Fitting a nanobody to a bacterial endonuclease

A glutamine lies midway along a strand of this bacterial endonuclease, at the spot where two loops of a designed nanobody, CDR1 and CDR3, converge. Every structure and every verdict on binding here comes from computation, not measurement.

The target sequence: MKTTDWTLYIIEAANGHLYTGITTDLTRRLQQHQSGKGARFFASSQAKQVVYQESYPDRSSASRREAAIKKLSRQAKLDLIASSISQSR

The starting nanobody: QVQLVESGGALVQPGGSLRLSCAASGFTFGNTQDRWYRQAPGKEREWVATINGVGGAPAYEDSVKGRFTISRDDARNTVYLQMNSLKPEDTAVYYCAKIRFYYGSTESTTSWGQGTQVTVSS

Predicted starting complex, target first:
Amino acid sequence: MKTTDWTLYIIEAANGHLYTGITTDLTRRLQQHQSGKGARFFASSQAKQVVYQESYPDRSSASRREAAIKKLSRQAKLDLIASSISQSR
Amino acid sequence: QVQLVESGGALVQPGGSLRLSCAASGFTFGNTQDRWYRQAPGKEREWVATINGVGGAPAYEDSVKGRFTISRDDARNTVYLQMNSLKPEDTAVYYCAKIRFYYGSTESTTSWGQGTQVTVSS
């Protein structure tokens, strides 16, 4: 059956600020942000790279996680990102 | 290469319980999320449950909420599905899947297990 996964993501801007969003097509969304057709957040600093992702089988679950992550402090977001990298062992 | 092996499928009576295991071997890179799917004969595979490896609440398909619980033991590199109050409609091959995400990339990869048969009948 058709399922549409929603990706929760964090993008690092060139100035180091962190943007949280959700999308069904992360590659296209990043390109939109990089080309100036995305969020106003990137108007003053270009979208650099995706630094964190999670996948959800529906929009509601992704939206709840997005809201939770947006409430985190910068350091808490950095801790989340760092923990996701350490799984390489 | 990450390899996933499910176990724990069995024949059980309605109302019974089973615990499925999904053991991962090999190295995993980046963050991962784990899911259970099931596929009944003649039907399309359907999502059952998801757990995020770095936090966040598990999510469940509506028909299994309150009966199934997904959990993860990072030390044993194993994901579980506790299935309680089983019904004949839960009869299916259950598959685990692991989704890997990579820092600096928009791509992900998914690994699948071979499946384990759960049969619920009187």
């Amino acid at each position: 059956m058709k399922t549409t996964d929603w990706t929760l993501y964090i993008i690092e801007a060139a100035n180091g600020h962190l943007y949280t969003g959700i999308t069904t097509d992360l590659t296209r969304r990043l390109q939109q942000h990089q080309s100036g057709k995305g969020a106003r957040f990137f108007a003053s600093s270009q979208a650099k790279q995706v630094v964190y992702q999670e996948s959800y089988p529906d929009r509601s679950s992704a939206s709840r996680r997005e809201a939770a992550i947006k409430k985190l402090s910068r350091q808490a977001k950095l801790d989340l990102i760092a923990s996701s990298i350490s799984q390489s062992r | 290469q990450v390899q996933l092996v499910e176990s724990g499928g069995a024949l059980v009576q309605p109302g019974g319980s089973l615990r499925l295991s999904c053991a991962a071997s090999g190295f995993t890179f980046g963050n991962t999320q784990d899911r259970w799917y099931r596929q009944a004969p003649g039907k399309e595979r359907e999502w059952v449950a998801t757990i995020n490896g770095v936090g966040g609440a598990p999510a469940y398909e509506d028909s299994v909420k309150g009966r199934f619980t997904i959990s993860r033991d990072d030390a044993r590199n194993t994901v579980y599905l506790q299935m309680n109050s089983l019904k004949p409609e839960d009869t299916a091959v259950y598959y685990c899947a692991k989704i890997r995400f990579y820092y600096g990339s928009t791509e992900s990869t998914t690994s699948w297990g071979q499946g384990t048969q759960v049969t619920v009948s009187s």

Numbering is sequential along each chain and follows no antibody scheme. Each trial mutates the baseline, the best nanobody so far, beginning with this one.

Binder N31, in CDR1, hydrogen-bonds to the backbone of that glutamine, target Q53, and rests against target S84. Does N31→F raise binding?

Prediction: It doesn't; it lowers it. The ring lies against target E54 and S84 but cannot make the bond to Q53, a likely reason for the loss.

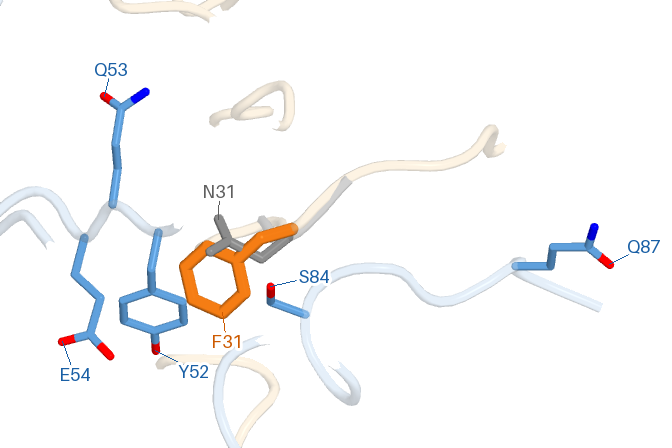
N31→F near target Q53, E54 and S84, with the old side chain gray, the new one orange and target residues blue. Here and below, any dashes link polar atoms that lie close in one sampled model; the text goes by what most predictions agree on, which may be fewer bonds.

Binder F27 has no lasting contact with the target, while T106, in CDR3, nestles against target L26, T27 and L30 and hydrogen-bonds to T27. Is F27→W with T106→F a neutral change?

Prediction: No, it's highly detrimental. The nanobody can no longer be placed reliably on the target, so contacts cannot tell us which of the larger side chains is responsible.

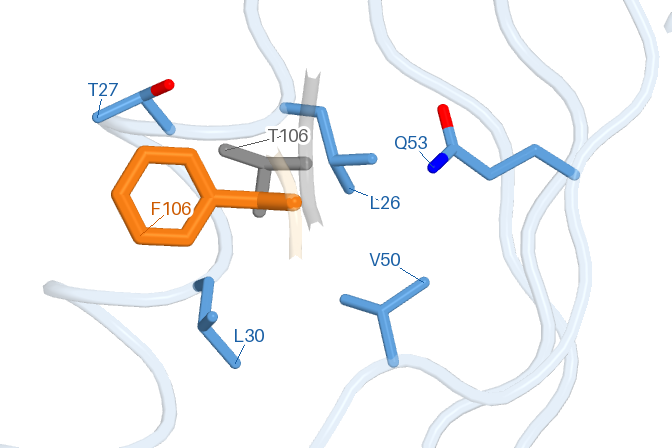
T106→F near target L26, T27 and L30.

Binder R35, in CDR1, forms a salt bridge with target D5 and a hydrogen bond with target S55. In CDR3, F101 covers target Q53, E54 and S55. Do R35→N and F101→N make the binder stickier?

Prediction: No, less sticky. N35 has no stable partner, and N101 keeps only Q53. Losing the charge pair, the broad ring or both could explain it.

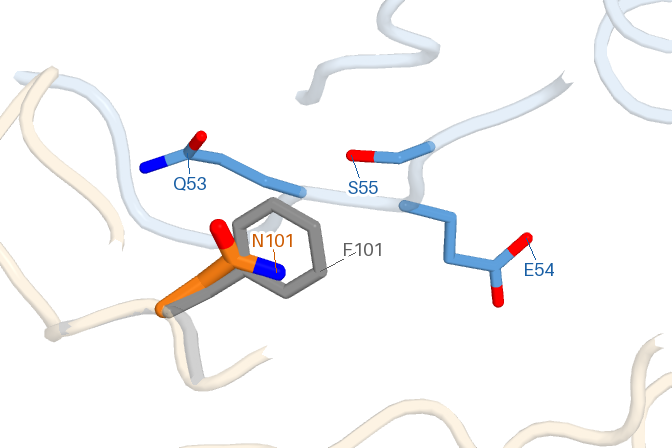
F101→N beside target Q53, E54 and S55.

Binder G56, in CDR2, just grazes target R65. Could G56→E cost the binder some of its grip?

Prediction: No, the grip tightens, and G56→E joins the baseline. E56 itself makes no lasting contact, but binder A57 now meets target R65, binder A59 meets target Y56, and binder T28 gains a backbone hydrogen bond with target S88. Contacts with target M1 and L80 disappear. Attraction toward the positive R65 may draw the loop closer, though no salt bridge appears.

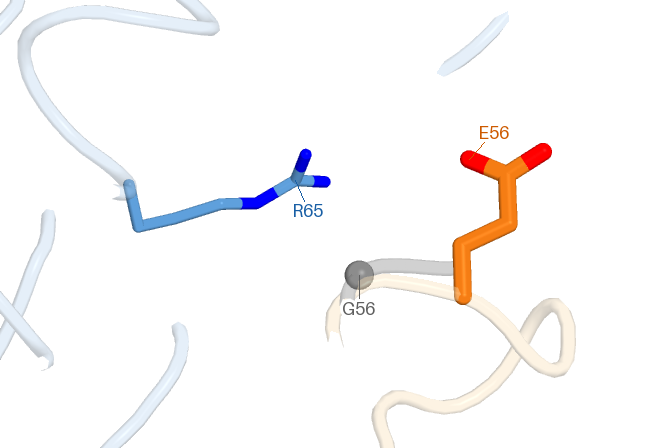
G56→E near target R65.

Binder F101 spans target Q53 to S55, and nearby S105 has a backbone hydrogen bond to Q53. Do F101→Q and S105→F raise binding?

Prediction: They don't; they lower it sharply. F105 keeps its backbone bond, while Q101 touches Q53 and hydrogen-bonds to S55 but leaves E54. Binder T28 also lets go of target S88. Thinner coverage of the strand may matter, but the two mutations can't be separated.

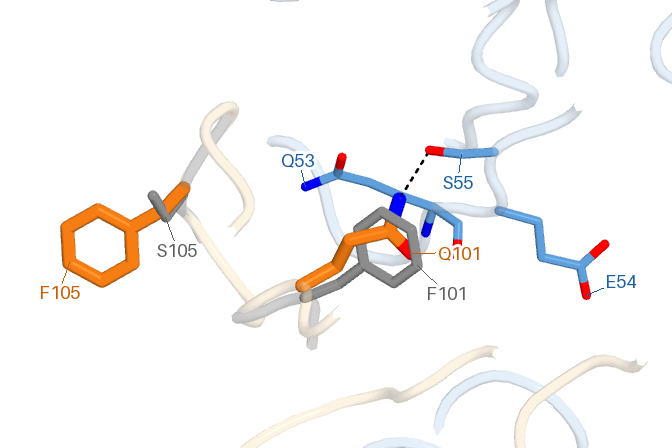
F101→Q and S105→F beside target Q53, E54 and S55.

Binder G30, in CDR1, skims target S84, I85 and S86, and Y102, in CDR3, brushes target Q53. Is G30→E with Y102→L neutral for binding?

Prediction: No, it's detrimental. Both new residues stay at the fringe, and binder T28 loses its bond to target S88. The contacts offer little further explanation.

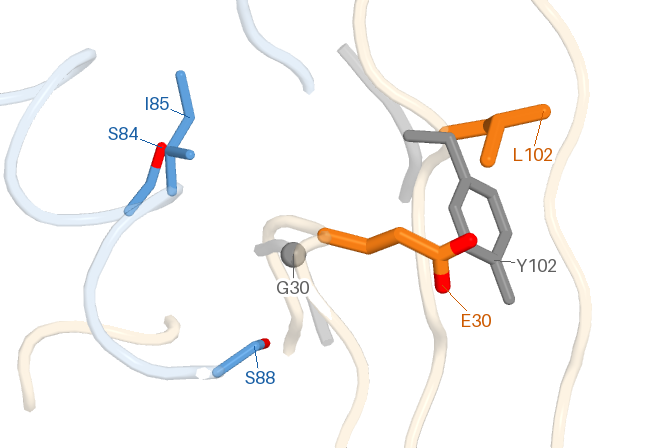
G30→E and Y102→L, with target S84, I85 and S88.

The ring of binder F101 lies across target Q53, E54 and S55. Does F101→L, on its own, make the binder stickier?

Prediction: No, far less sticky. Leucine retains Q53 and E54 but not S55, and the bond from binder T28 to target S88 goes. New contacts from binder T50 and Y102 don't compensate. A hydrophobic side chain is apparently not enough; the strand seems to suit a flat ring.

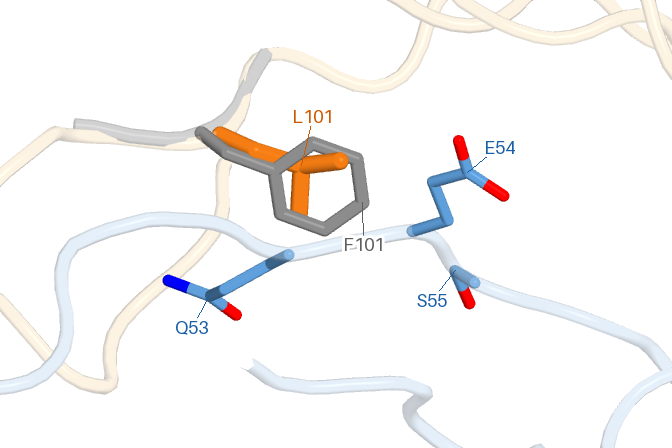
F101→L beside target Q53, E54 and S55.

Among the same neighbors of binder F101, target E54 carries a negative charge. Could F101→K weaken the binder's grip?

Prediction: Yes, the grip loosens greatly. No dependable binding arrangement emerges. Presumably a flexible, charged chain cannot replace the ring, even with an acid nearby.

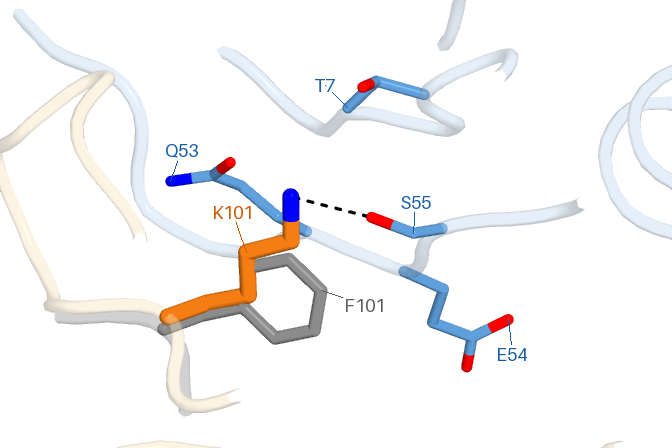
F101→K with target T7, Q53, E54 and S55.

In CDR3, G104 and S105 make backbone hydrogen bonds to target V50 and Q53, respectively. Do G104→Y and S105→R improve binding?

Prediction: They don't; they reduce it. Both bonds survive, and Y104 adds packing and a hydrogen bond with target Q49, while binder T28 loses target S88. Bulk may strain this loop, but the contacts don't settle the cause.

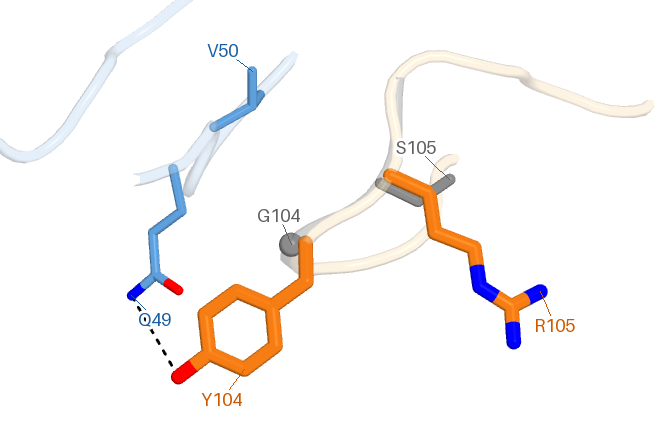
G104→Y and S105→R near target Q49 and V50.

Binder F29, in CDR1, leans on target Q87. Is F29→L a neutral change?

Prediction: Yes, about neutral, and the baseline keeps F29. Leucine has no persistent contact, which suggests that touching this end of the target contributes little.

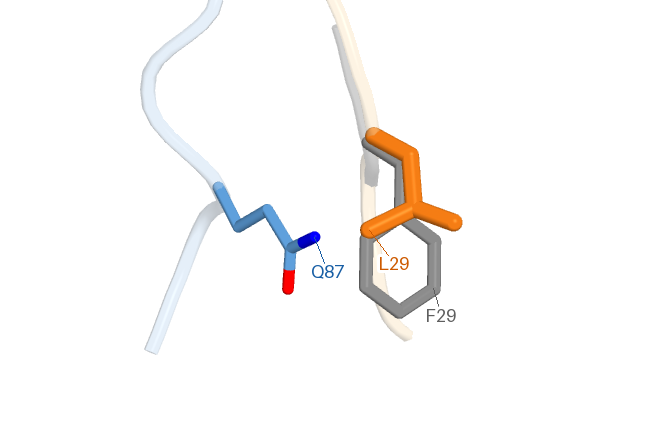
F29→L near target Q87.

Binder A57, in CDR2, sits against target R65. Does A57→V make the nanobody stickier?

Prediction: No, less sticky. Valine only grazes R65, and binder A59 leaves target Y56, although binder N52 and V54 gain contacts. The branched side chain probably shifts how the loop sits.

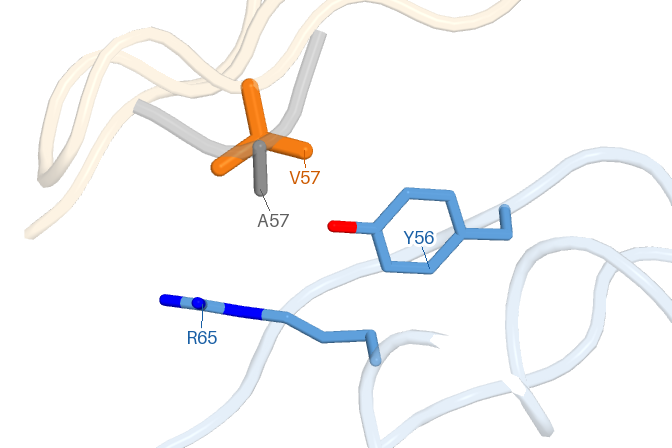
A57→V with target Y56 and R65.

Binder G30 lightly touches target S84 to S86, while F101 rests on target Q53 to S55. Could G30→A with F101→Y cost some grip?

Prediction: No, the grip tightens, and both mutations enter the baseline. Y101 stays against Q53 and E54 and hydrogen-bonds to the backbone and side chain of S55. Binder Q33 gains a bond to S55 too, and binder R35 now meets target P57. A ring tipped with a hydroxyl plausibly suits this polar strand, though A30, still at the fringe, may share the credit.

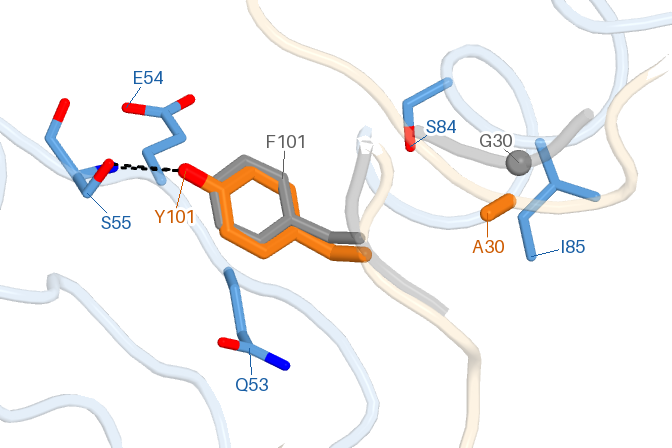
F101→Y and G30→A with target Q53, E54, S55, S84 and I85.

Binder Y103, in CDR3, presses against target V51 and I85. Does Y103→F raise binding?

Prediction: It doesn't; binding is about flat, so Y103 stays. Phenylalanine keeps V51 and trades I85 for target Q49. The hydroxyl seems dispensable in this largely hydrophobic patch.

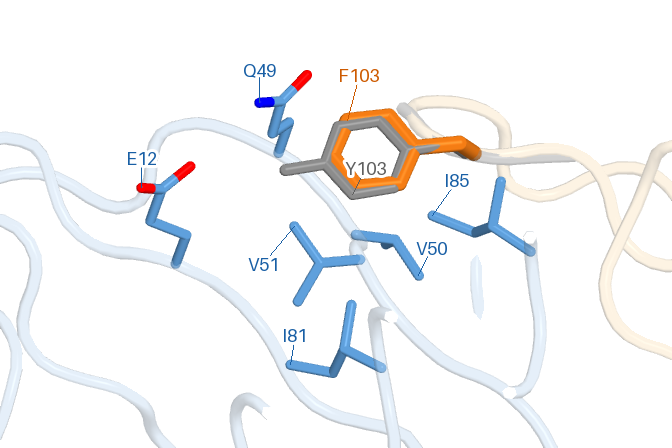
Y103→F among target Q49, V51, I81 and I85.

Binder N31 now touches target Y52 and S84 while bonding to the Q53 backbone, and binder A57 rests on target R65. Is N31→L with A57→G neutral?

Prediction: No, it's strongly detrimental. L31 keeps only S84, and G57 leaves R65, merely brushing target Y56. Binder Q33 and R35 lose hydrogen bonds to target S55, and a new salt bridge from binder E56 to R65 doesn't offset the losses. Either mutation could be unsettling the fit.

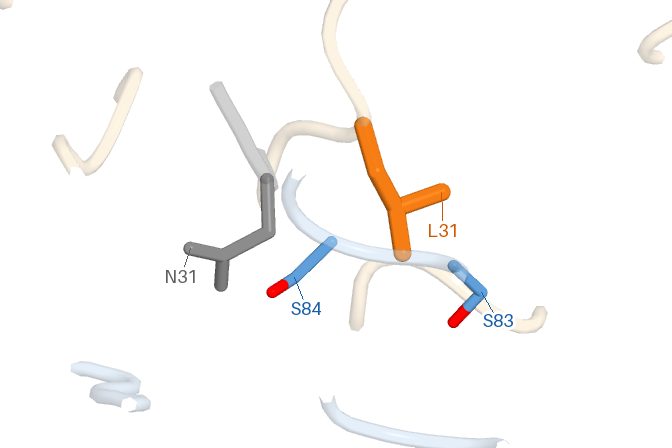
N31→L near target S83 and S84, with the old binder laid onto the new pose.

Binder R35 pairs with target D5, hydrogen-bonds to target S55 and lies against target P57. Does R35→S make the binder stickier?

Prediction: No, less sticky. Serine holds none of these contacts, and binder Q33 loses a bond to S55. Like asparagine earlier, it probably lacks the reach and charge this spot calls for.

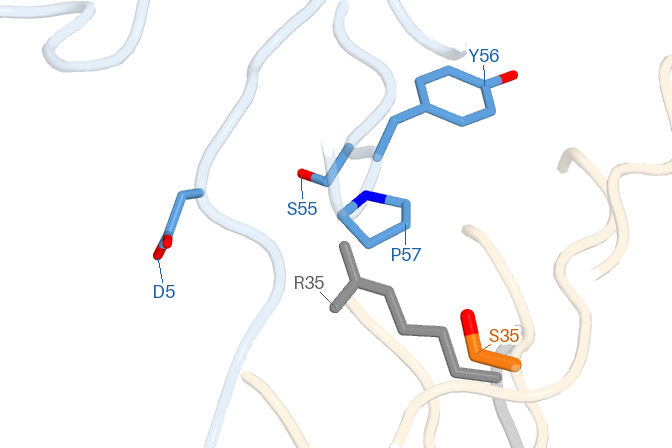
R35→S with target D5, S55 and P57.

Binder A57 contacts target R65, and binder T106 fits against the helix bearing target L26, T27 and L30. Could A57→D with T106→F loosen the grip?

Prediction: Yes, severely, and no trustworthy placement remains. Both trials containing T106→F end this way, hinting that a ring crowds the helix, but neither tests it alone.

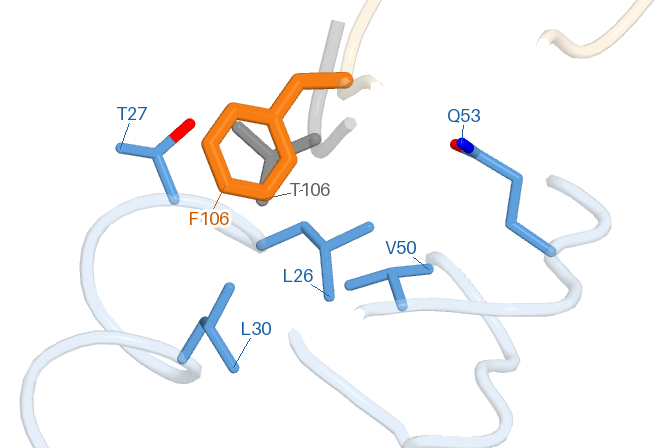
T106→F with target L26, T27, L30, V50 and Q53.

Binder A57 meets target R65 with just a methyl group for a side chain. Does A57→G alone raise binding?

Prediction: It doesn't; it lowers it steeply. Glycine makes no stable contact, and binder Q33, N52 and A59 lose contacts with target S55, E54 and Y56, respectively. Alanine may steady the loop where glycine is too flexible and valine too bulky. This mutation could by itself account for the earlier drop alongside N31→L.

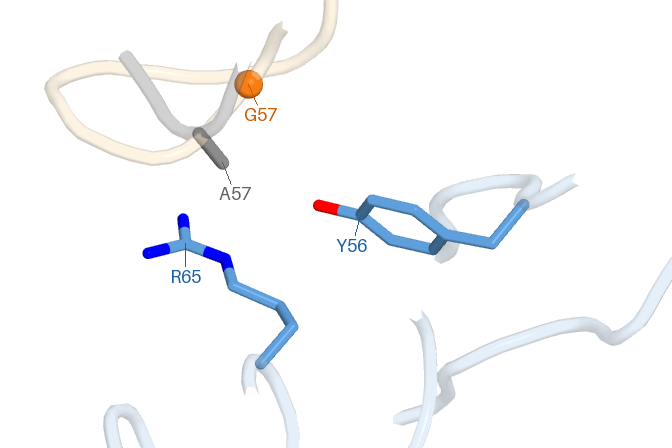
A57→G with target Y56 and R65.

The best design overall carries G30→A, G56→E and F101→Y. It is predicted to bind better than the start, with moderate confidence in its modelled interface.

The final sequence: QVQLVESGGALVQPGGSLRLSCAASGFTFANTQDRWYRQAPGKEREWVATINGVGEAPAYEDSVKGRFTISRDDARNTVYLQMNSLKPEDTAVYYCAKIRYYYGSTESTTSWGQGTQVTVSS

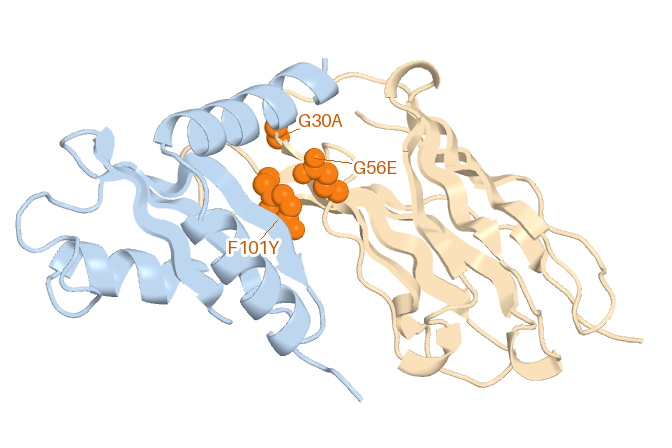
The final complex, with the target pale blue, the binder pale orange and side chains that differ from the start as orange spheres.

The predictions favor a binder that follows the target strand from V50 to Y56. Binder position 101 wants an aromatic ring, and the best design has tyrosine there, bonding to target S55, together with alanine at 30. Position 35 favors a long, positive arginine reaching target D5, and 31 an asparagine bonding to the strand's backbone. In CDR2, the preference is for alanine at 57 against target R65, with glutamate beside it at 56. Either tyrosine or phenylalanine serves at 103.

The things to avoid are nonaromatic residues at binder position 101, short neutral ones at 35, a bulky ring at 31, and glycine or valine at 57. Keeping G104, S105 and T106 small also looks prudent, although that evidence comes only from paired mutations.